Designing a minibinder against an EthD family reductase

The target is an EthD family reductase from Polyangium, and the sequence used here may be one domain of the protein. Its binding site combines a helical face, carrying both greasy and polar side chains, with neighboring strands and a short loop. None of these binders has been made or tested, so every structure and every effect on binding is computed.

The target sequence: MYRVTILYPHAEGKRFDLDYYVQKHVPMVRALLGPFGLRSAEVAEGLPRNGAPPPFVVIASMTFDSLEDFQRGMAQHGRQINEDLPSYTDMKPTFQVSRIL

The starting binder, 92 residues long: MRSLEEYLAEAREIKEIPDFEERARRFIALVDRLKREYGPDENSFEAWFFEQMGPNARLLLATPDPDREELLDFLINFTADVLAVMIEEAAQ

Structure prediction before any mutation:
């Protein structure tokens, strides 16, 4: 099984609308990628340390049966998913693919 | 400036390179060019996508991993699929 992790790095002056992300964006992603073998999607809010902001304000994780499923889903729906980005953030996420041991 | 069709053909040629390090280096060069030519709109999915491919492939070169062949093939196949969709939409 494979994990796709989306990381939103903290940056001074950038916004992240967590309520929209959890209530609107992630449900849309689940609906679009569900037919492509998405098994789970989880959202974690970064916690401050000693009053300092976290390195990542949000970490989202998706689990897929195969990398090919994720590939096909994103090739088909990646534009729609990305077009929603400005609705909740002006941050530029990164992603990483991992094998779950 | 190369056409999307020429980029897709190049991605498919790169996939057939038997040497892992050469295949990875050629793929990195390909996506770096795609980022420069099709990434001026930093808010587009395509700009974000091509920007992610280079660092992911560089990590595979830098870090021995028993799965690195599969992971590189995934990155190349993913890029080819994105290019194919871009070609289809440009034809409409």
């Amino acid at each position: 099984m494979y994990r796709v992790t989306i990381l939103y790095p903290h940056a001074e002056g950038k916004r992240f609308d967590l309520d929209y992300y959890v209530q609107k964006h992630v449900p849309m992603v689940r609906a679009l990628l569900g037919p492509f073998g998405l098994r789970s999607a989880e959202v974690a809010e970064g916690l401050p340390r000693n009053g300092a902001p976290p390195p990542f304000v949000v970490i989202a994780s998706m689990t897929f049966d195969s990398l090919e499923d994720f590939q096909r889903g994103m090739a088909q729906h990646g534009r729609q998913i990305n077009e929603d980005l400005p609705s909740y953030t002006d941050m530029k996420p990164t992603f990483q693919v991992s094998r779950i041991l | 400036m190369r056409s999307l069709e020429e980029y897709l053909a190049e991605a498919r040629e790169i996939k057939e390179i038997p040497d892992f390090e050469e295949r990875a280096r050629r793929f990195i060069a390909l996506v770096d060019r795609l980022k420069r030519e099709y990434g001026p709109d930093e808010n587009s999915f395509e700009a974000w996508f091509f920007e992610q491919m280079g660092p992911n492939a560089r990590l595979l070169l830098a870090t021995p991993d028993p799965d690195r062949e599969e992971l590189l093939d995934f990155l190349i196949n993913f890029t080819a699929d994105v290019l194919a969709v871009m070609i289809e939409e440009a034809a409409q």

The binder meets the target mainly through its third and fourth helices. Helix 3 reaches from the target's Arg79 to the strand carrying Phe95, while helix 4 lies along the target's helical face from Leu67 to Arg79. Each mutant is built from the baseline, meaning the best design so far, and compared with it. Substitutions are always in the binder.

The first mutant combines Gln52 to Asn, Asn56 to Glu and Asp81 to Glu. In helix 3, Gln52 rests on the target's Thr94 and Phe95, and Asn56 grazes Phe95. In helix 4, Asp81 hydrogen bonds to the target's Gln71. It would seem that these substitutions leave predicted affinity lower. No reliable bound structure emerges, so the loss cannot be traced to one contact.

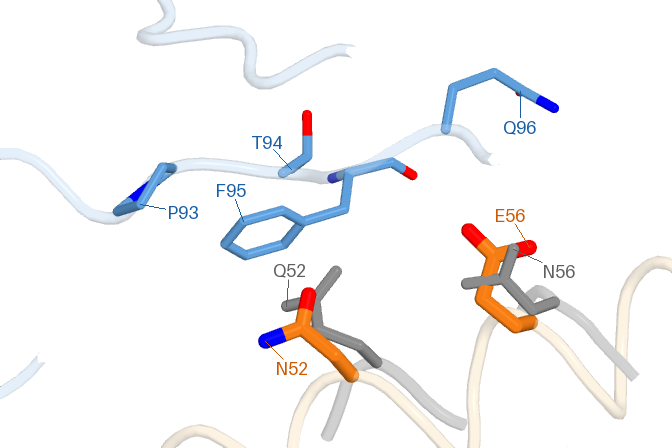
Gln52 to Asn and Asn56 to Glu near the target's Thr94 and Phe95, with old side chains gray, new ones orange and target residues blue. In every panel, a dashed line is a polar contact in that particular model; only those that persist from model to model count as bonds in the text.

Next come Phe45 to Trp, Gln52 to His and Phe78 to Asn. Phe45, in helix 3, lies against the target's Gly78, Arg79 and Asn82, and Gln52 sits on the strand. Phe78, in helix 4, covers the target's Phe70, Gln71 and Met74. The predicted direction for binding is sharply downward. The binder's placement is uncertain, and although losing a ring at position 78 could strip away hydrophobic packing, any of the three may contribute.

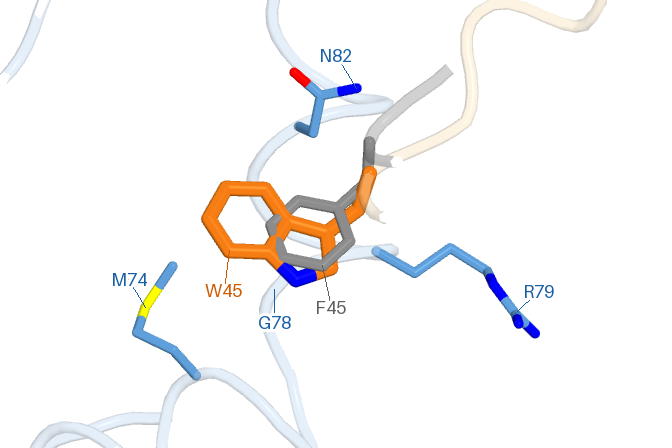
Phe45 to Trp beside the target's Met74, Gly78, Arg79 and Asn82.

Another mutant joins Phe45 to Leu, Glu51 to Gln and Phe74 to Val. Phe45 leans on the target's helical face, and Glu51 in helix 3 brushes the target's Lys92. Phe74, in helix 4, nestles among the target's Leu67, Phe70, Gln71 and Val97. Compared with the baseline, the set produces much looser predicted binding. The new contacts are unresolved, but shrinking two rings at once plausibly leaves gaps.

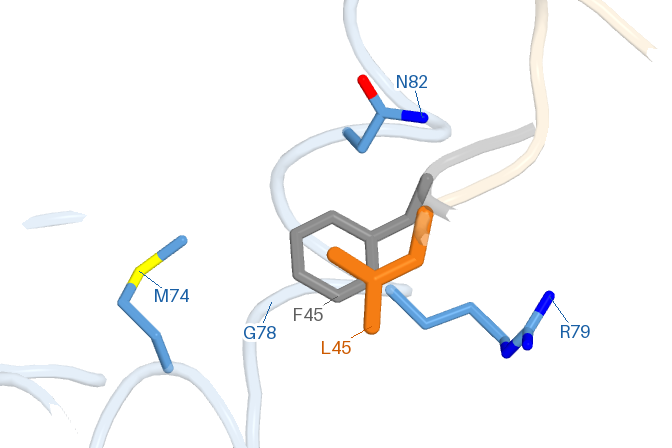
Phe45 to Leu near the target's Gly78, Arg79 and Asn82.

Glu46 to Ile, Leu71 to Ile and Asn77 to Ile arrive together. Glu46 in helix 3 forms a salt bridge with the target's Arg79, while Leu71 and Asn77 in helix 4 skim the target's Leu67 and Gln71, respectively. This variant is predicted to perform worse than the baseline. It has no dependable modelled arrangement. Isoleucine cannot form the salt bridge, which may be part of the cost.

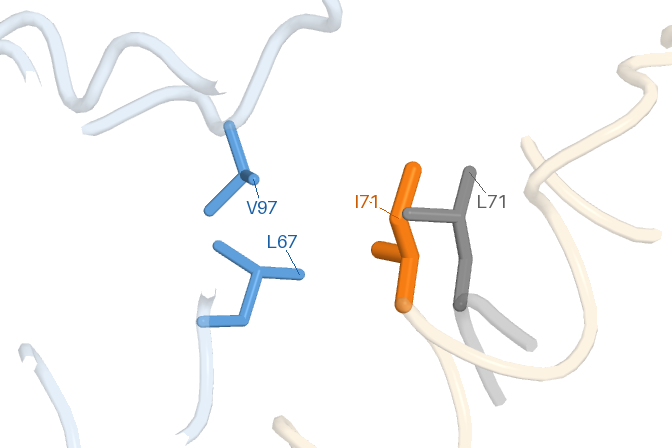
Leu71 to Ile beside the target's Leu67 and Val97.

The next set is Trp48 to Phe, Glu51 to Tyr and Phe74 to Tyr. Trp48, in helix 3, lies on the target's Phe95 and hydrogen bonds to the target backbone at Pro93. Glu51 makes only glancing contact, and Phe74 occupies the patch around the target's Leu67. Computed affinity stands far below the baseline's, with no trustworthy structure to inspect. Phenylalanine lacks tryptophan's hydrogen bond donor, and Tyr74 brings a hydroxyl to a greasy spot, so either could matter.

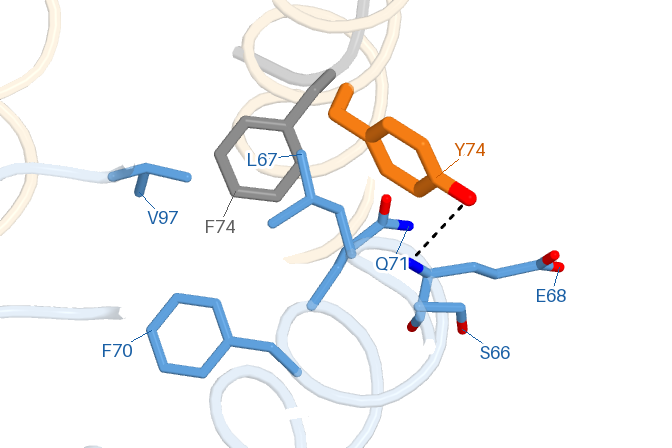
Phe74 to Tyr among the target's Leu67, Phe70, Gln71 and Val97.

Glu13 to Arg reverses a charge in helix 1, at a position with no lasting target contact. The prediction calls binding about unchanged. Arginine makes no steady contact either, which probably explains the indifference, and the baseline keeps Glu13.

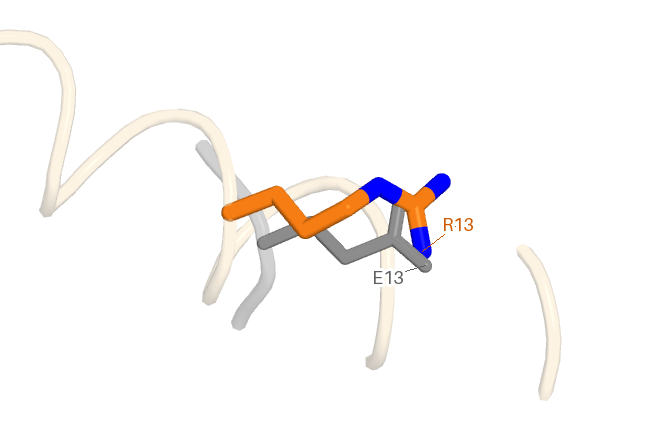
Glu13 to Arg, with no target residue near enough to draw.

Phe45 to Leu now appears alone, replacing the ring that meets the target's Gly78, Arg79 and Asn82. This seems to leave predicted affinity lower. Leucine's placement is unclear, but glycine has no side chain, and a broad, flat ring may cover that shallow stretch of target helix better than a branched group does.

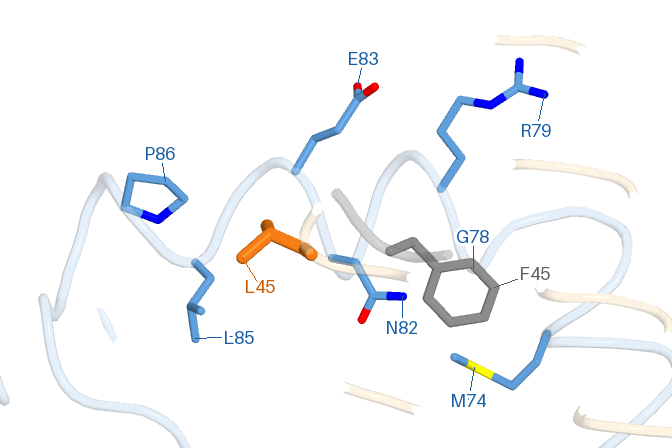
Phe45 to Leu with surrounding target residues, including Gly78, Arg79 and Asn82.

Phe74 to Leu makes the same exchange against the target's Leu67, Phe70, Gln71 and Val97. Predicted binding moves downward, and the complex cannot be modelled with confidence. Since leucine is also hydrophobic, the patch probably needs the ring's size or shape as well as its greasiness.

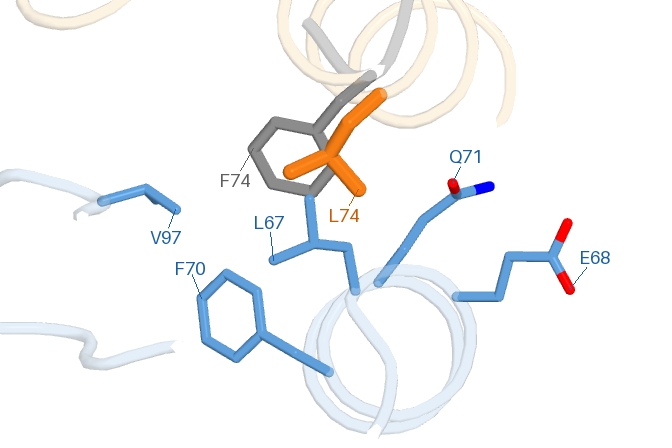
Phe74 to Leu beside the target's Leu67, Phe70, Gln71 and Val97.

Phe78 to Tyr adds a hydroxyl to the ring lying on the target's Phe70, Gln71 and Met74. Relative to the baseline, it gives looser computed binding. Tyrosine keeps those partners, and elsewhere the binder gains packing on the target's Pro93 and hydrogen bonds to its Phe95 and Gln71. The contacts do not explain the decline, though burying a hydroxyl may carry a cost.

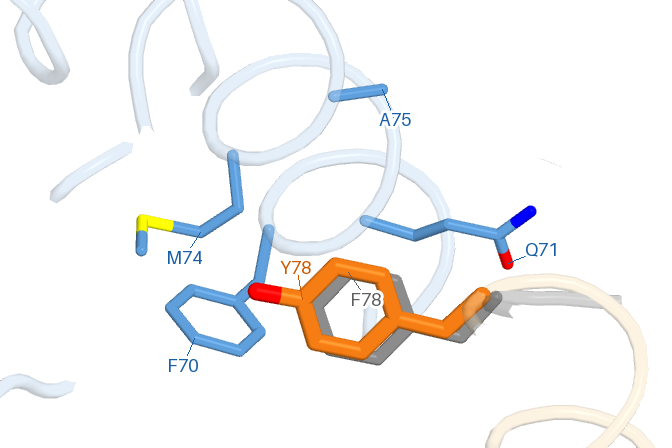
Phe78 to Tyr against the target's Phe70, Gln71, Met74 and Ala75.

Pro40 to Gln alters the loop before helix 3, where proline has no steady contact with the target. The variant is predicted to perform better and becomes the baseline. Glutamine makes no steady contact either, so the gain has no direct explanation. Removing proline's backbone constraint might help the loop settle.

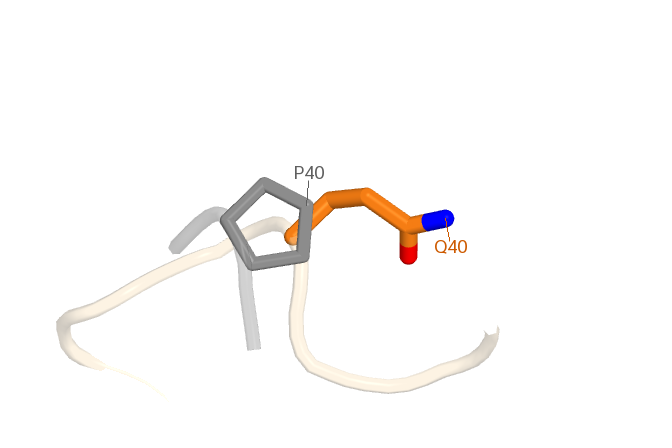
Pro40 to Gln, with no target residue close enough to show.

Phe78 to Tyr returns with Gln40 in place, again changing the ring on the target's Phe70, Gln71 and Met74. Predicted affinity stands far below the new baseline's. Tyrosine holds the same neighbors and the binder's Phe74 gains contact with the target's Gln71, but Glu46 and Val82 of the binder lose their packing on the target's Arg79 and Ala75. Both backgrounds suggest that the hydroxyl fits poorly.

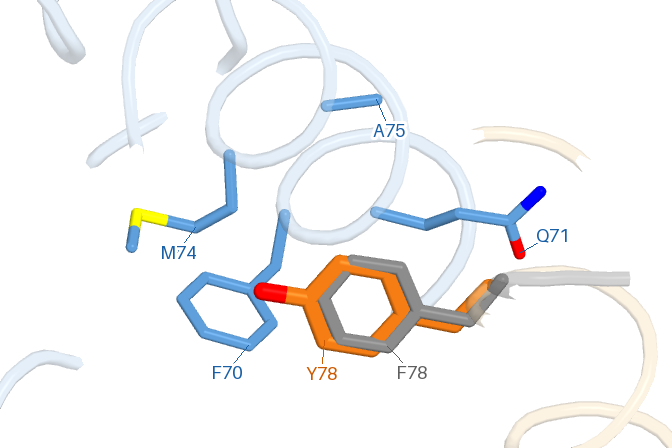
Phe78 to Tyr near the target's Phe70, Gln71, Met74 and Ala75.

Glu46 to Leu replaces an acid that both lies against the target's Arg79 and pairs with its charge. The computed verdict is weakened binding. Leucine finds no stable partner, and a new salt bridge from the binder's Glu42 to the target's Lys92 apparently fails to compensate.

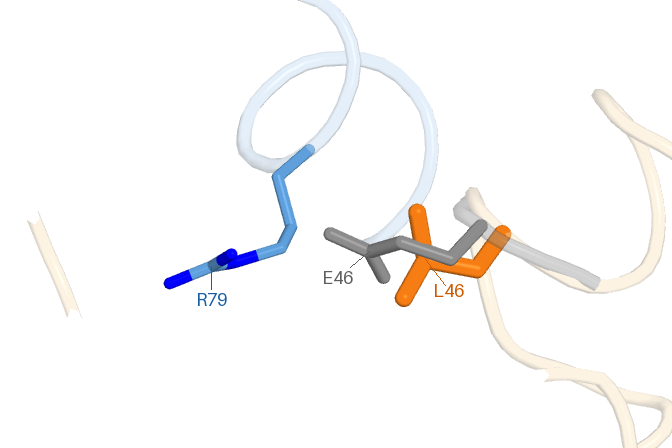
Glu46 to Leu beside the target's Arg79.

Asn56 to Gln lengthens by one carbon a helix 3 side chain that only just reaches the target's Phe95. It appears to leave predicted affinity much higher, and Gln56 joins Gln40 in the baseline. The new amide hydrogen bonds to the target backbone at Phe95, and the binder's Gln52 gains a hydrogen bond to the target's Thr94. The extra reach likely helps fasten helix 3 to the strand.

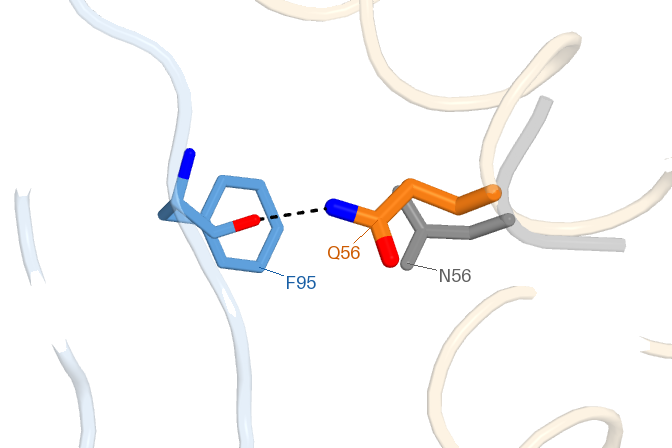
Asn56 to Gln beside the target's Phe95.

Phe74 to Ala removes a ring that, in this baseline, touches the target's Leu67, Phe70 and Val97. Predicted binding heads steeply downward. Alanine merely grazes the target's Gln71. The binder's Gln52 also lets go of the target's Thr94, and its Glu46 loses packing on the target's Arg79, suggesting that the ring helps seat the whole interface.

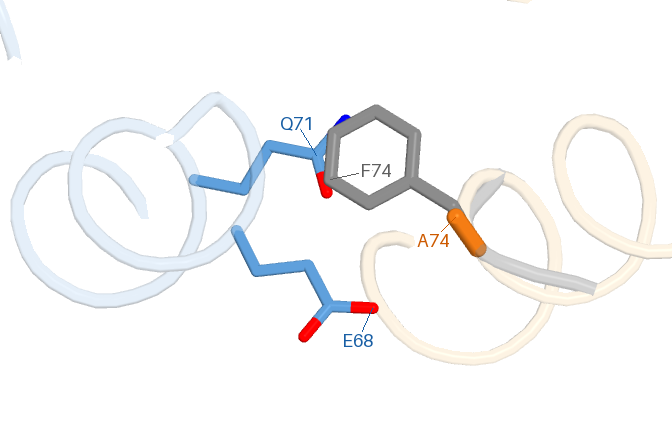
Phe74 to Ala near the target's Glu68 and Gln71, with the old binder overlaid on the new pose.

Glu42 to Trp changes a loop residue whose backbone hydrogen bonds to the target's Lys92. Compared with the baseline, it produces much looser modelled binding. Tryptophan makes no lasting contact. The binder's Asn43 loses its backbone bond to the target's Asn82, and Glu46 its packing on the target's Arg79, although Gln56 gains packing on the strand. The bulky ring or the missing charge may unsettle the loop.

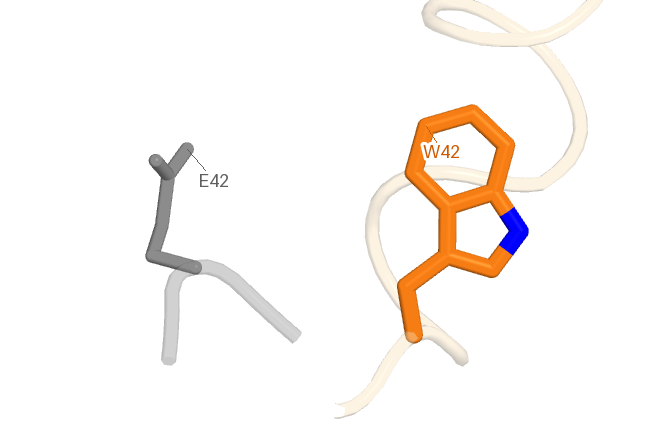
Glu42 to Trp, with the old binder overlaid on the new pose and no target residue near enough to draw.

Asn43 to Gln, Gln52 to Arg and Glu70 to Ala come as a group. The Asn43 backbone bonds to the target's Asn82, and Gln52 engages the target's Thr94 and Phe95. Glu70, in helix 4, hydrogen bonds to the target's Tyr2 and forms a salt bridge with its Arg99. The variant is predicted to perform far worse than the baseline. Gln43 and Arg52 preserve their hydrogen bonds, but Arg52 loses packing on the target's Thr94, and Ala70 loses both partners. The missing acid is a plausible cause, though it is not isolated.

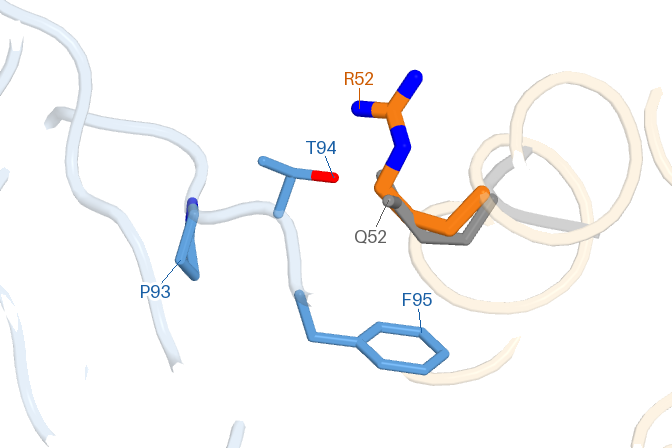
Gln52 to Arg beside the target's Pro93, Thr94 and Phe95.

Another mutant carries Glu46 to Lys with Val85 to Ser and Glu89 to Arg in helix 4. Both glutamates form salt bridges with the target's Arg79, and Val85 sits on the target's Ala75. Expected affinity stands far below the baseline's. Ser85 hydrogen bonds to the target backbone at Ala75, but Lys46 disengages, Arg89 presses against the like-charged target arginine, and the bridge to the target's Arg99 disappears. Trading attraction for repulsion probably contributes.

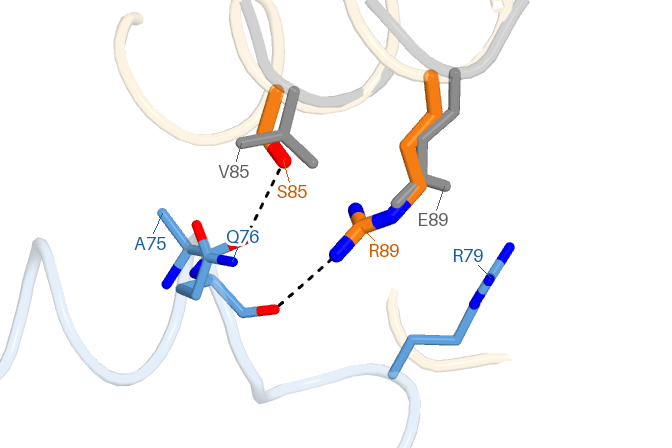
Glu89 to Arg and Val85 to Ser near the target's Ala75, Gln76 and Arg79.

Asp81 to Glu, now alone, extends an acid that touches and hydrogen bonds to the target's Gln71. The prediction calls binding greatly weakened. Glutamate still touches that residue but loses the hydrogen bond. With charge unchanged, the likely problem is a side chain that overshoots its partner.

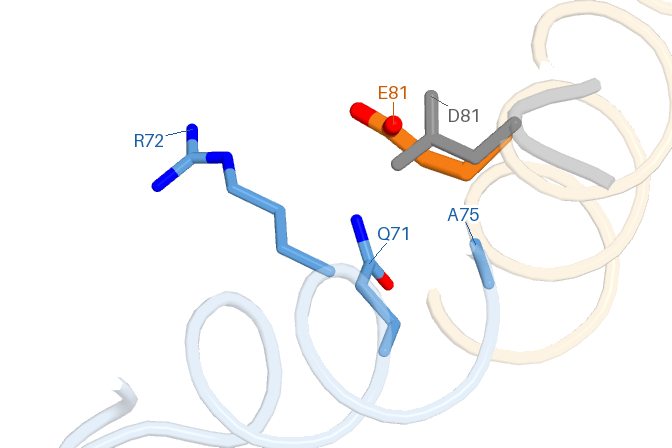
Asp81 to Glu beside the target's Gln71, Arg72 and Ala75.

Glu51 to Asp in helix 3 comes with Arg68 to Ala and Met86 to Arg in helix 4. The first two have no steady target contact in this baseline, and Met86 brushes the target's Arg79. Together they seem to leave predicted affinity higher, and all three are kept. Asp51 and Ala68 stay unengaged, while Arg86 lies against the target's Arg79 despite their like charges. The binder's Glu46 loses its packing there but keeps its salt bridge. Nearby acids may soften the repulsion, but the contacts do not clearly explain the gain, and no single substitution can claim it.

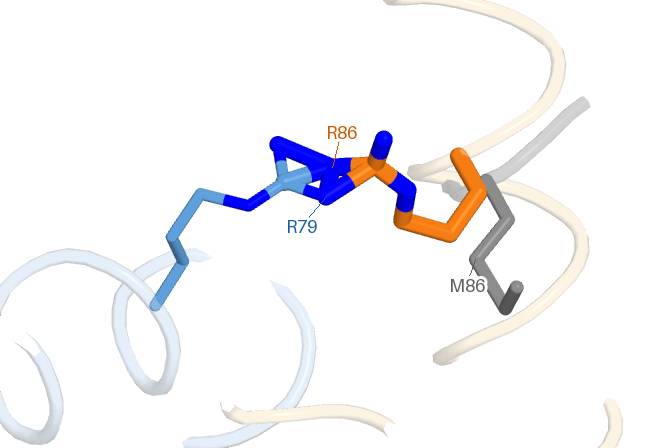
Met86 to Arg beside the target's Arg79.

That mutant is the best design overall, carrying Pro40 to Gln, Glu51 to Asp, Asn56 to Gln, Arg68 to Ala and Met86 to Arg. Its interface is modelled with confidence, and its predicted binding is far better than the starting design's.

The final sequence: MRSLEEYLAEAREIKEIPDFEERARRFIALVDRLKREYGQDENSFEAWFFDQMGPQARLLLATPDPDAEELLDFLINFTADVLAVRIEEAAQ

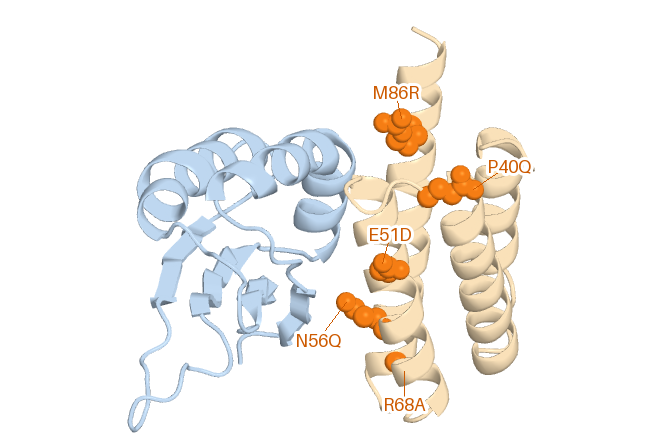
The whole final complex, with the target pale blue, the binder pale orange and side chains that differ from the start as orange spheres.

Against this target, the predictions favor phenylalanine at binder positions 45, 74 and 78, covering the helical face. Along the target strand they favor a binder that retains Trp48, Gln52 and Met53, with a glutamine at 56 long enough to reach the backbone of the target's Phe95. Acids complete the favored interface: a short Asp81 for the target's Gln71, Glu46 and Glu89 for its Arg79, and Asp67 and Glu70 for its Arg99. Among these five, only positions 46 and 81 have support from single substitutions.

The predictions argue against shrinking the rings at 45 or 74, adding a hydroxyl at 78, lengthening the acid at 81, removing the acid at 46 or putting tryptophan at 42. They prefer glutamine to proline at 40, so a loop position can deserve attention even when it makes no steady contact with the target.